# Nanobody substitutions against a phage tail tape measure protein

The target is a phage tail tape measure protein, possibly a single domain of it.

Target sequence: MKFSHITGSDGVQAVQLITRAMGDAGIEADEYQSVLDMVAKAAQASGISVDTLADSITKYGAPMRAMGFEMKESIALFSQWEKSGVNTEIAFNGLKKAISNWGKAGKDPREEFKKTLAEIER

Starting nanobody, numbered sequentially along the chain: QVQLQESGGGLVQPGGSLRLSCAASGDISRILLMGWYRQSPGKQRELVATILIDGVTAHVYSVKGRFTISRENAKNAWYLQMNSLKPEDTGVYYCHAILLSGRQSWGQGTQVTVSS

Modelled complex:
């Protein structure tokens, strides 16, 4: 089932944006359908527009990957931040600060991030 | 998880001061931002002030210069110092947190009444 068939005519613009973001994040073409499905699912579940999620992926997808986060994890965070009304730039910078603070406190950032992901869907 | 409990509300005359406290339990290192909201009778709950994990604060215009949000990490607590109180500040004040996961946590509320 094509992404645009699920999301209607506005989905063509979102596919173009997400394709650009996936290229920027270094995602292989054989993963494109999986990422598109993740975005469609996240948009449907959260009520956040595909355009908004695509914009977040374009701006923050590569930095999230550089910090060791998978695209699925990043999309889940982006949709939760938007659903909660928090500006994504503020939330992303807050995540960077939290990682720094965890390191100073001797905590493993990967374990703290797992705790954060576990709170999604609760 | 983070649980929040407010304290410090009460009855005060116009021009007076109060300091609200919010005690947090749980892992506050995952709090993205804290806020204070208030709800006046017959109105919707509204934002008063926020403080981000990096210490940046913001206050709504109607309280700017009179209210100050702050935090004390050593006590897992944040505060709302309210000076020059007016009758229109009357309401229930709620402590609020947004976690890095996007989940929200709310306190139970503390009553502030500004009346002569």
């Amino acid at each position: 089932m094509k992404f645009s068939h699920i999301t209607g005519s506005d989905g063509v613009q979102a596919v173009q944006l997400i394709t650009r973001a996936m290229g920027d994040a270094g995602i292989e073409a054989d993963e494109y359908q999986s990422v598109l499905d993740m975005v469609a699912k996240a948009a449907q579940a959260s009520g956040i527009s595909v355009d908004t999620l695509a914009d977040s992926i374009t701006k923050y997808g590569a930095p999230m990957r550089a910090m060791g986060f998978e695209m699925k994890e990043s999309i889940a965070l982006f949709s939760q931040w938007e659903k909660s009304g928090v500006n994504t730039e503020i939330a992303f910078n807050g995540l960077k600060k939290a990682i720094s603070n965890w390191g100073k406190a001797g905590k493993d950032p990967r374990e703290e991030f797992k705790k954060t992901l576990a709170e999604i869907e609760r | 998880q983070v649980q929040l409990q407010e304290s410090g509300g009460g009855l005060v005359q116009p021009g007076g001061s109060l300091r609200l406290s919010c005690a947090a339990s749980g892992d506050i290192s995952r709090i993205l931002l804290m806020g204070w909201y208030r709800q006046s009778p017959g109105k919707q709950r509204e934002l008063v002030a926020t403080i981000l994990i990096d210490g940046v604060t913001a206050h709504v215009y109607s309280v700017k210069g009179r209210f100050t949000i702050s935090r004390e990490n050593a006590k897992n607590a944040w505060y709302l110092q309210m000076n020059s109180l007016k009758p229109e500040d009357t309401g229930v004040y709620y402590c609020h947190a947004i976690l890095l996961s996007g989940r929200q946590s709310w306190g139970q509320g503390t009553q502030v009444t500004v009346s002569s």

All structures and outcomes here were computed from predicted interfaces, not measured.

## Trial 1: Ser29Met

Binder Ser29, in CDR1, made a hydrogen bond to the target's Trp102 and was replaced by methionine. The variant ranked better and became the running best. Met29 lay against target Asn101 and Trp102 and kept a hydrogen bond to Trp102 through the backbone. The longer side chain probably helped by covering surface that serine could not reach.

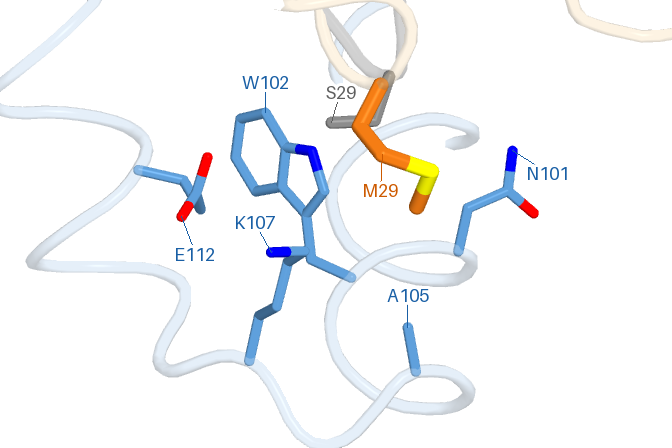
Ser29Met near target Asn101, Trp102, Ala105 and Lys107, with the old side chain gray, the new one orange and target residues blue. These views use one predicted model apiece and draw its polar contacts as dashes; the description keeps to bonds found in a majority of the models.

## Trial 2: Leu32Phe

Binder Leu32, in CDR1, rested on the target's Ala91 and Gly94. With phenylalanine there, the design ranked far worse, and the complex could not be placed reliably. Such small target residues leave the helix backbone close to the binder, perhaps too close for a rigid ring.

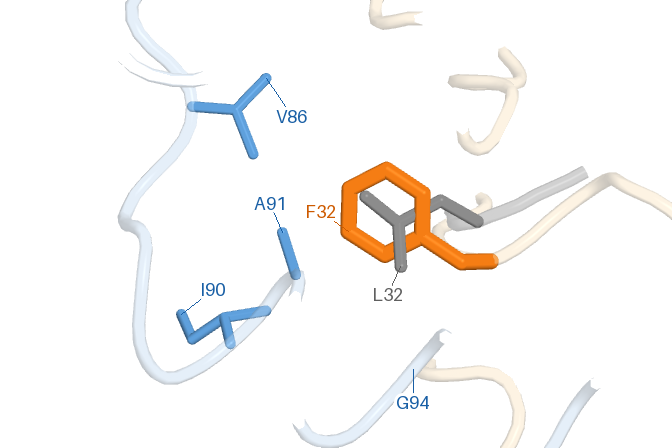
Leu32Phe with target Val86, Ile90, Ala91 and Gly94.

## Trial 3: Leu32Ala

The same leucine, over target Ala91 and Gly94, was shortened to alanine. This ranked far worse than the running best and gave no dependable binding arrangement. A methyl group presumably could not span the gap. Since both a larger and a smaller residue lost ground, the site seemed to require a close fit.

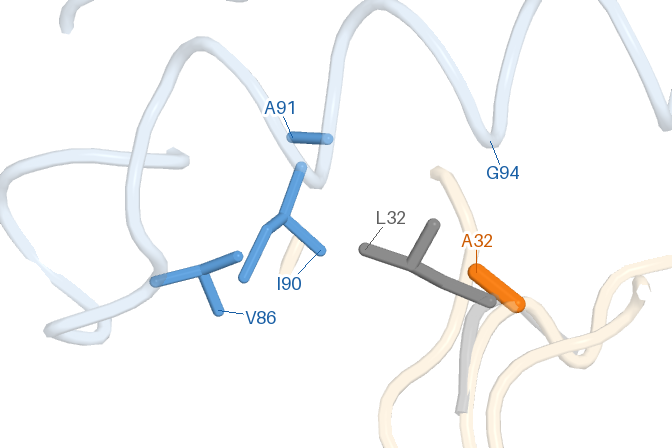
Leu32Ala, laid onto the earlier design's pose, with target Val86, Ile90, Ala91 and Gly94.

## Trial 4: Asp27Asn and Ser101Gln

Binder Asp27, in CDR1, sat near the like-charged target Glu119. Binder Ser101, in CDR3, hydrogen-bonded to that glutamate and also touched target Thr116. Changing them to asparagine and glutamine gave a design that ranked far worse, with an uncertain pose. Glutamine may have been too long for the serine's place, but the two effects could not be separated.

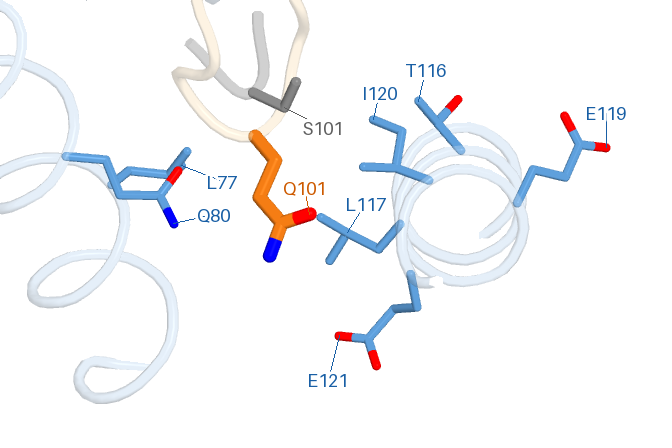
Ser101Gln amid target residues including Gln80, Thr116, Glu119 and Ile120.

## Trial 5: Arg30Val

Valine replaced binder Arg30 in CDR1. The arginine had leaned on the target's Trp102 and like-charged Lys115 while forming salt bridges with Glu112 and Glu119. The result ranked far worse, and the prediction settled on no clear complex. A short, nonpolar side chain probably could not supply the polar partner that this patch favored.

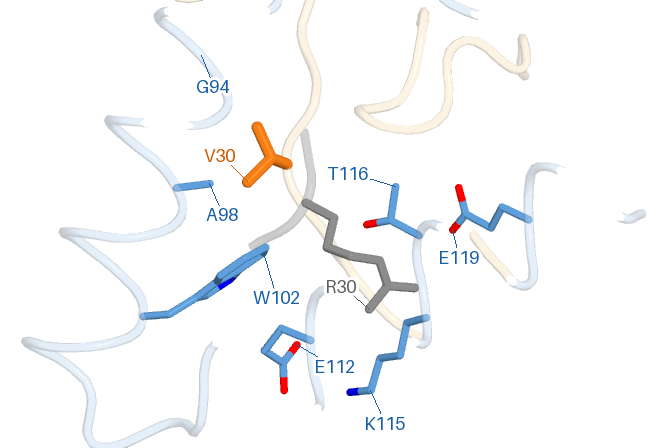
Arg30Val with target Trp102, Glu112, Lys115, Thr116 and Glu119.

## Trial 6: Ile53Glu

Binder Ile53, in CDR2, covered the target's Gly94, Lys97 and Ala98. Glutamate in its place ranked far worse and left the docking in doubt. Although a carboxylate could in principle pair with Lys97, the position more likely depended on a well-fitted hydrocarbon against the helix.

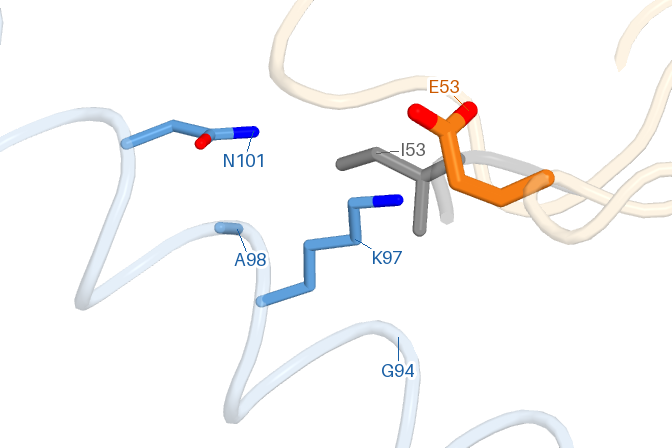
Ile53Glu facing target Gly94, Lys97, Ala98 and Asn101.

## Trial 7: Leu100Phe

Binder Leu100, in CDR3, nestled among the target's Leu95, Ala98 and Trp102, with a backbone hydrogen bond to Trp81. Substituting phenylalanine made the design rank far worse, and no trustworthy pose emerged. The ring was hydrophobic enough for these neighbors, so its size or flat shape was the likelier problem.

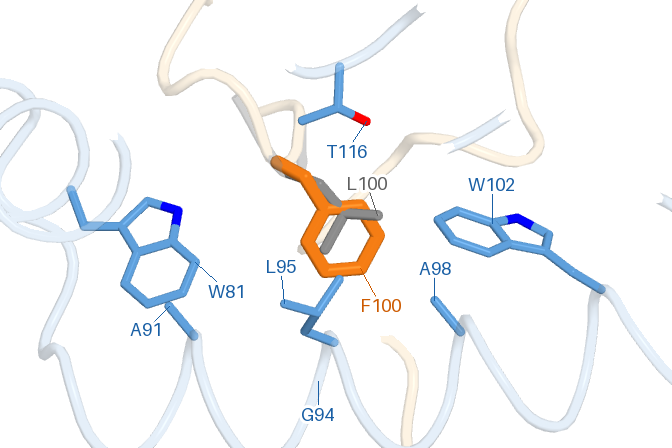
Leu100Phe among target Trp81, Leu95, Ala98 and Trp102.

## Trial 8: Arg30Gly and Leu52Gly

Two binder residues became glycine: Arg30, which met target Trp102, Glu112, Lys115 and Glu119, and CDR2's Leu52, which touched target Ile90. The pair ranked far worse, with no well-defined complex. Glycine removes side-chain contacts and loosens loops, and either change could have been responsible.

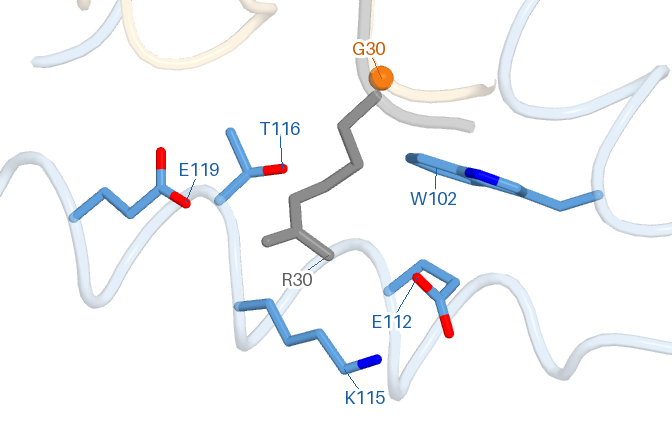
Arg30Gly with target Trp102, Glu112, Lys115 and Glu119.

## Trial 9: Ile53Val

Binder Ile53, against target Gly94, Lys97 and Ala98, was trimmed by one carbon to valine. The design ranked far worse, and its placement was unreliable. Valine kept the branching and the nonpolar character, which suggested that isoleucine's full reach mattered as well as its chemistry.

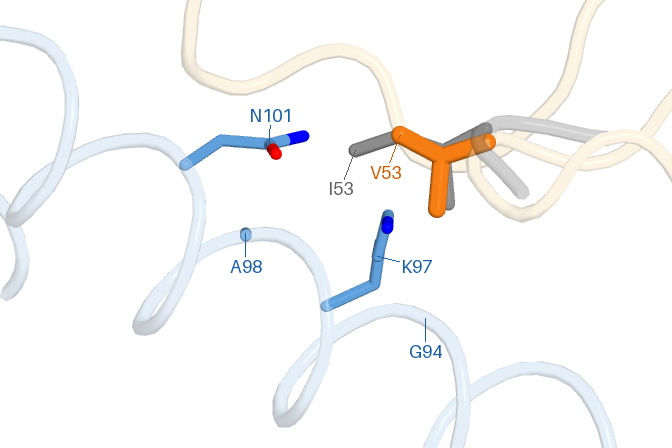
Ile53Val beside target Gly94, Lys97, Ala98 and Asn101.

## Trial 10: Leu100Met

Methionine took the place of binder Leu100 among target Leu95, Ala98 and Trp102. It ranked far worse, without a convincing bound model. Methionine is close to leucine in volume but unbranched and more flexible. Together with the phenylalanine result, this pointed to a pocket selective for shape.

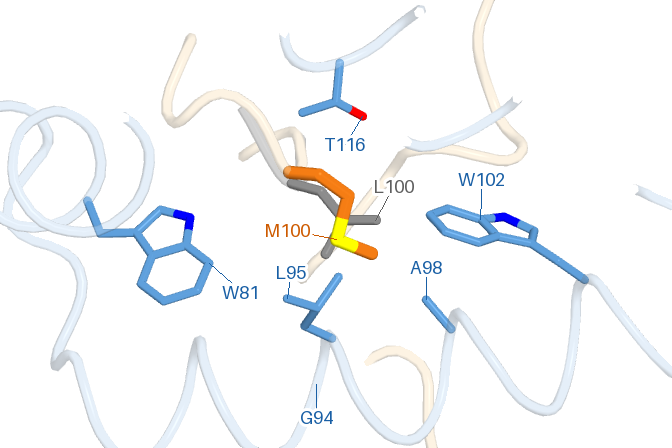
Leu100Met among target Trp81, Leu95, Ala98 and Trp102.

## Trial 11: Ile98Tyr

Binder Ile98, in CDR3, touched Val86 in a target loop. Exchanging it for tyrosine produced a design that ranked far worse and could not be docked with confidence. The large ring may have crowded that loop or disturbed the neighboring CDR3 residues.

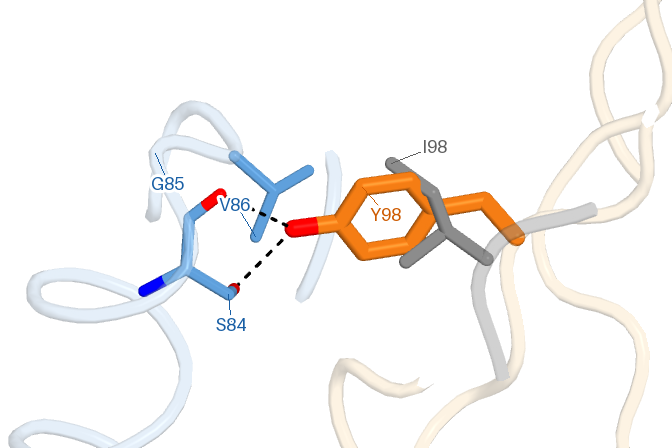
Ile98Tyr next to target Ser84, Gly85 and Val86.

## Trial 12: Leu32Tyr

Tyrosine was tried in place of binder Leu32, over target Ala91 and Gly94. The variant ranked far worse, and its orientation on the target was unresolved. It probably shared phenylalanine's poor fit, with the added burden of a hydroxyl group on a nonpolar surface.

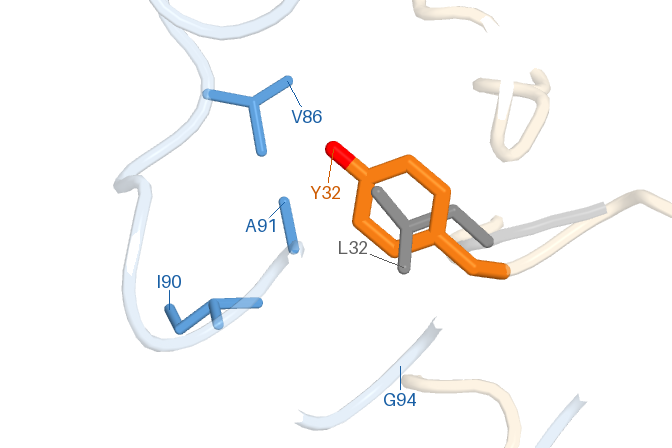
Leu32Tyr, laid onto the earlier design's pose, with target Val86, Ile90, Ala91 and Gly94.

## Trial 13: Met34Val and Leu52Thr

Binder Met34, in CDR1, had no consistent contact with the target, while binder Leu52 lay against target Ile90. With valine and threonine at these positions, the design ranked better, and both substitutions joined Met29 in the running best.

Val34 also stayed off the target, Thr52 only grazed Ile90, and binder Leu32 gained contact with target Val86. The smaller side chains may have let the loops settle more favorably, but neither substitution could be credited alone.

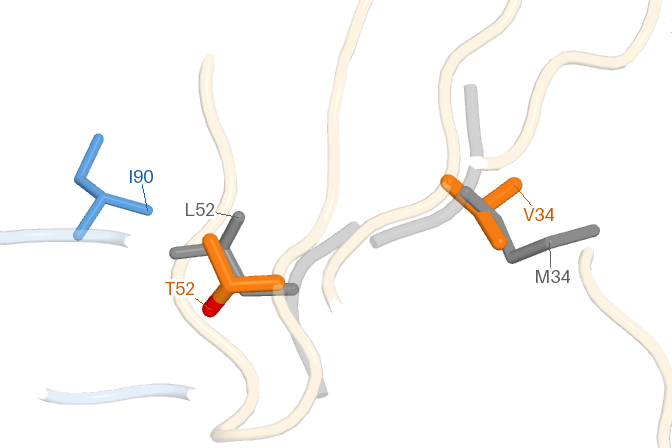
Leu52Thr and Met34Val, shown with target Ile90.

## Trial 14: Leu32Phe and Ser101Ala

Binder Leu32, now touching target Val86, Ala91 and Gly94, became phenylalanine. Binder Ser101, hydrogen-bonded to target Glu119, became alanine. The combination ranked far worse.

Phe32 kept the leucine's partners and added target Ile90, while Ala101 still touched Glu119 but lost the hydrogen bond. Extra contact therefore did not ensure a better design. Phenylalanine alone had been costly in trial 2, so the importance of the serine hydroxyl remained open.

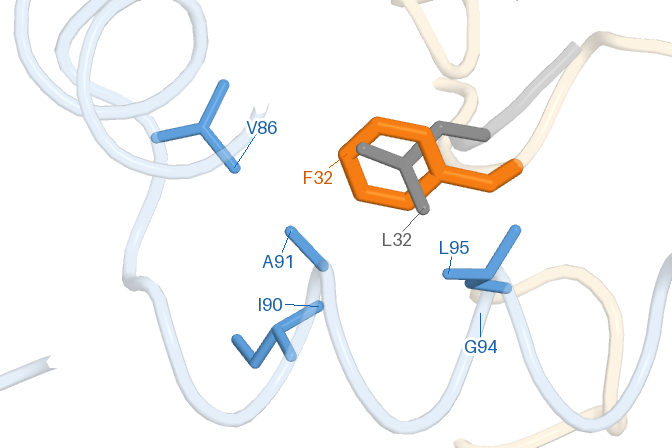
Leu32Phe with target Val86, Ile90, Ala91, Gly94 and Leu95.

## Trial 15: Leu99Pro

Binder Leu99, in CDR3, only brushed the target's Glu119. With proline substituted, the design ranked far worse.

Pro99 had the same marginal contact, but CDR1 changed. Binder Met29 lost its backbone hydrogen bond to target Trp102, Arg30 lost contact with target Lys115, and Leu32 traded target Val86 for Trp81. Proline restricts the backbone, and it probably reshaped CDR3 enough to shift how the nanobody sat.

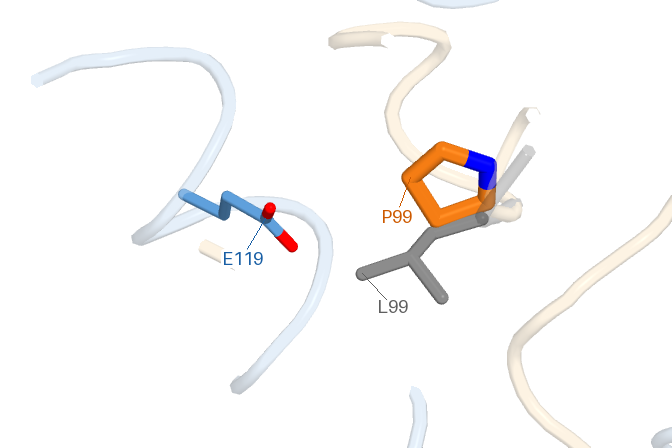
Leu99Pro near target Glu119.

## Trial 16: Arg30His

Binder Arg30 touched the target's Trp102, Thr116 and like-charged Lys115, and formed a salt bridge with Glu112. Histidine at this position ranked better and was carried into the running best.

His30 sat against Trp102, Glu112 and Lys115 and hydrogen-bonded to Glu112 and Thr116. The ring, usually uncharged, probably preserved packing and polar pairing while easing the repulsion from Lys115. A salt bridge was evidently not required.

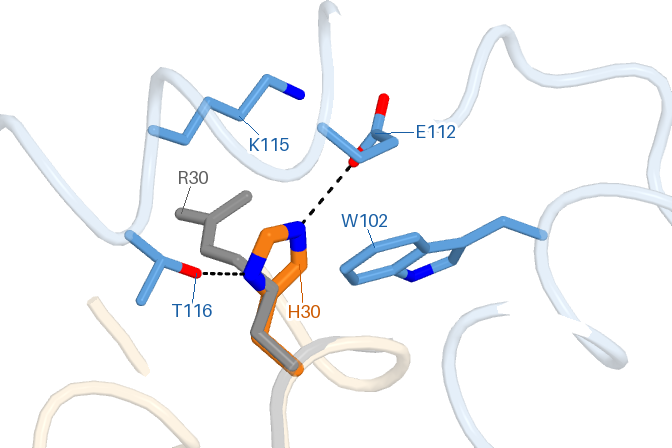
Arg30His with target Trp102, Glu112, Lys115 and Thr116.

## Trial 17: Ile98Val

Binder Ile98, in contact with target Val86, was shortened to valine. The design ranked about the same, and the running best kept isoleucine. Val98 scarcely reached Val86, suggesting that this contact contributed little and that the position tolerated trimming better than added bulk.

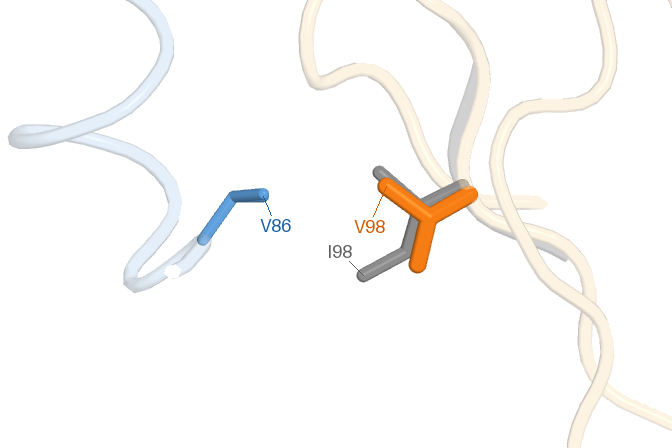
Ile98Val beside target Val86.

## Trial 18: Ile98Tyr and Leu100Lys

Tyrosine replaced binder Ile98 beside target Val86, and lysine replaced binder Leu100 among target Leu95, Ala98 and Trp102. This design ranked far worse and yielded no credible pose. Burying a charge in a nonpolar pocket is usually costly, but tyrosine alone had done badly in trial 11, so lysine's share was unknown.

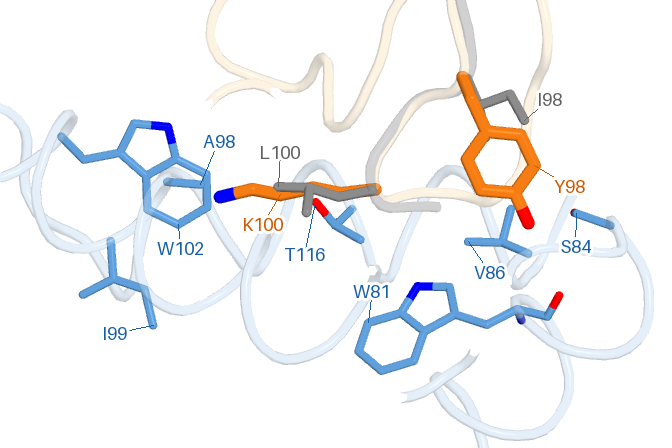
Leu100Lys and Ile98Tyr, laid onto the earlier design's pose, with target Trp81, Val86, Ala98 and Trp102.

## Trial 19: His30Ile

Binder His30, which touched target Trp102 and Lys115 and hydrogen-bonded to Glu112 and Thr116, was changed to isoleucine. The variant ranked worse, so histidine stayed.

Ile30 made only a faint contact with Trp102, and binder Met29 lost both its backbone hydrogen bond to Trp102 and its contact with target Lys107. New contacts from binder Thr52 to target Ile90 and from binder Leu100 to target Thr116 did not compensate. As with valine, the lack of a polar group was a likely cause.

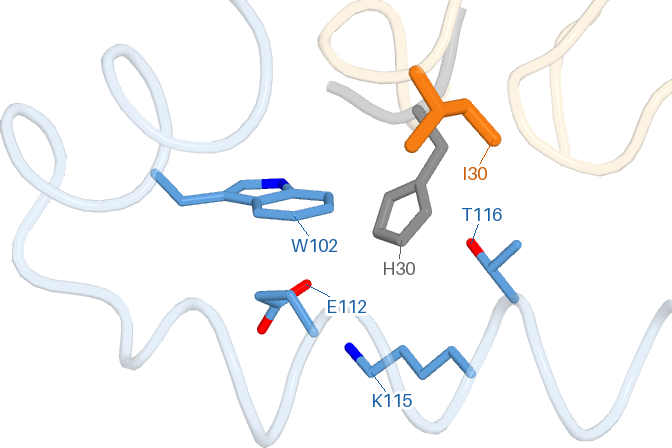
His30Ile with target Trp102, Glu112, Lys115 and Thr116.

## The best design

The best design came from trial 16 and carried Ser29Met, Arg30His, Met34Val and Leu52Thr. It ranked far better than the start, and its interface was predicted with confidence.

Final sequence: QVQLQESGGGLVQPGGSLRLSCAASGDIMHILLVGWYRQSPGKQRELVATITIDGVTAHVYSVKGRFTISRENAKNAWYLQMNSLKPEDTGVYYCHAILLSGRQSWGQGTQVTVSS

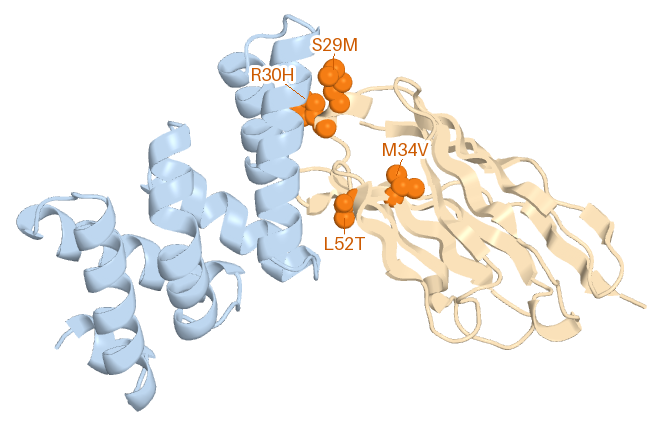
The whole final complex, with the target pale blue, the binder pale orange and the side chains that differ from the start as orange spheres.

## What this target wants from a binder

The predictions favored closely fitted aliphatic side chains along the target helix from Ala91 to Trp102. Binder Leu32 covered target Val86, Ala91 and Gly94, binder Ile53 covered Gly94, Lys97 and Ala98, and binder Leu100 met Leu95, Ala98 and Trp102 while its backbone bonded to Trp81. Every replacement tried at these positions ranked far worse, even conservative ones.

Around target Trp102, the predictions favored methionine at binder position 29, reaching Asn101, Ala105 and Lys107. At position 30 they favored histidine, which could hydrogen-bond to target Glu112 and Thr116 without setting a full positive charge beside Lys115. Binder Ser101 and Arg103 hydrogen-bonded to target Glu119, though neither was tested alone. Binder position 98 accepted isoleucine or valine, and Val34 and Thr52 were favored as a pair.

The predictions argued against aromatic rings at binder positions 32, 98 and 100, shorter side chains at 32 and 53, glutamate at 53, methionine at 100, purely aliphatic residues at 30, and proline at 99.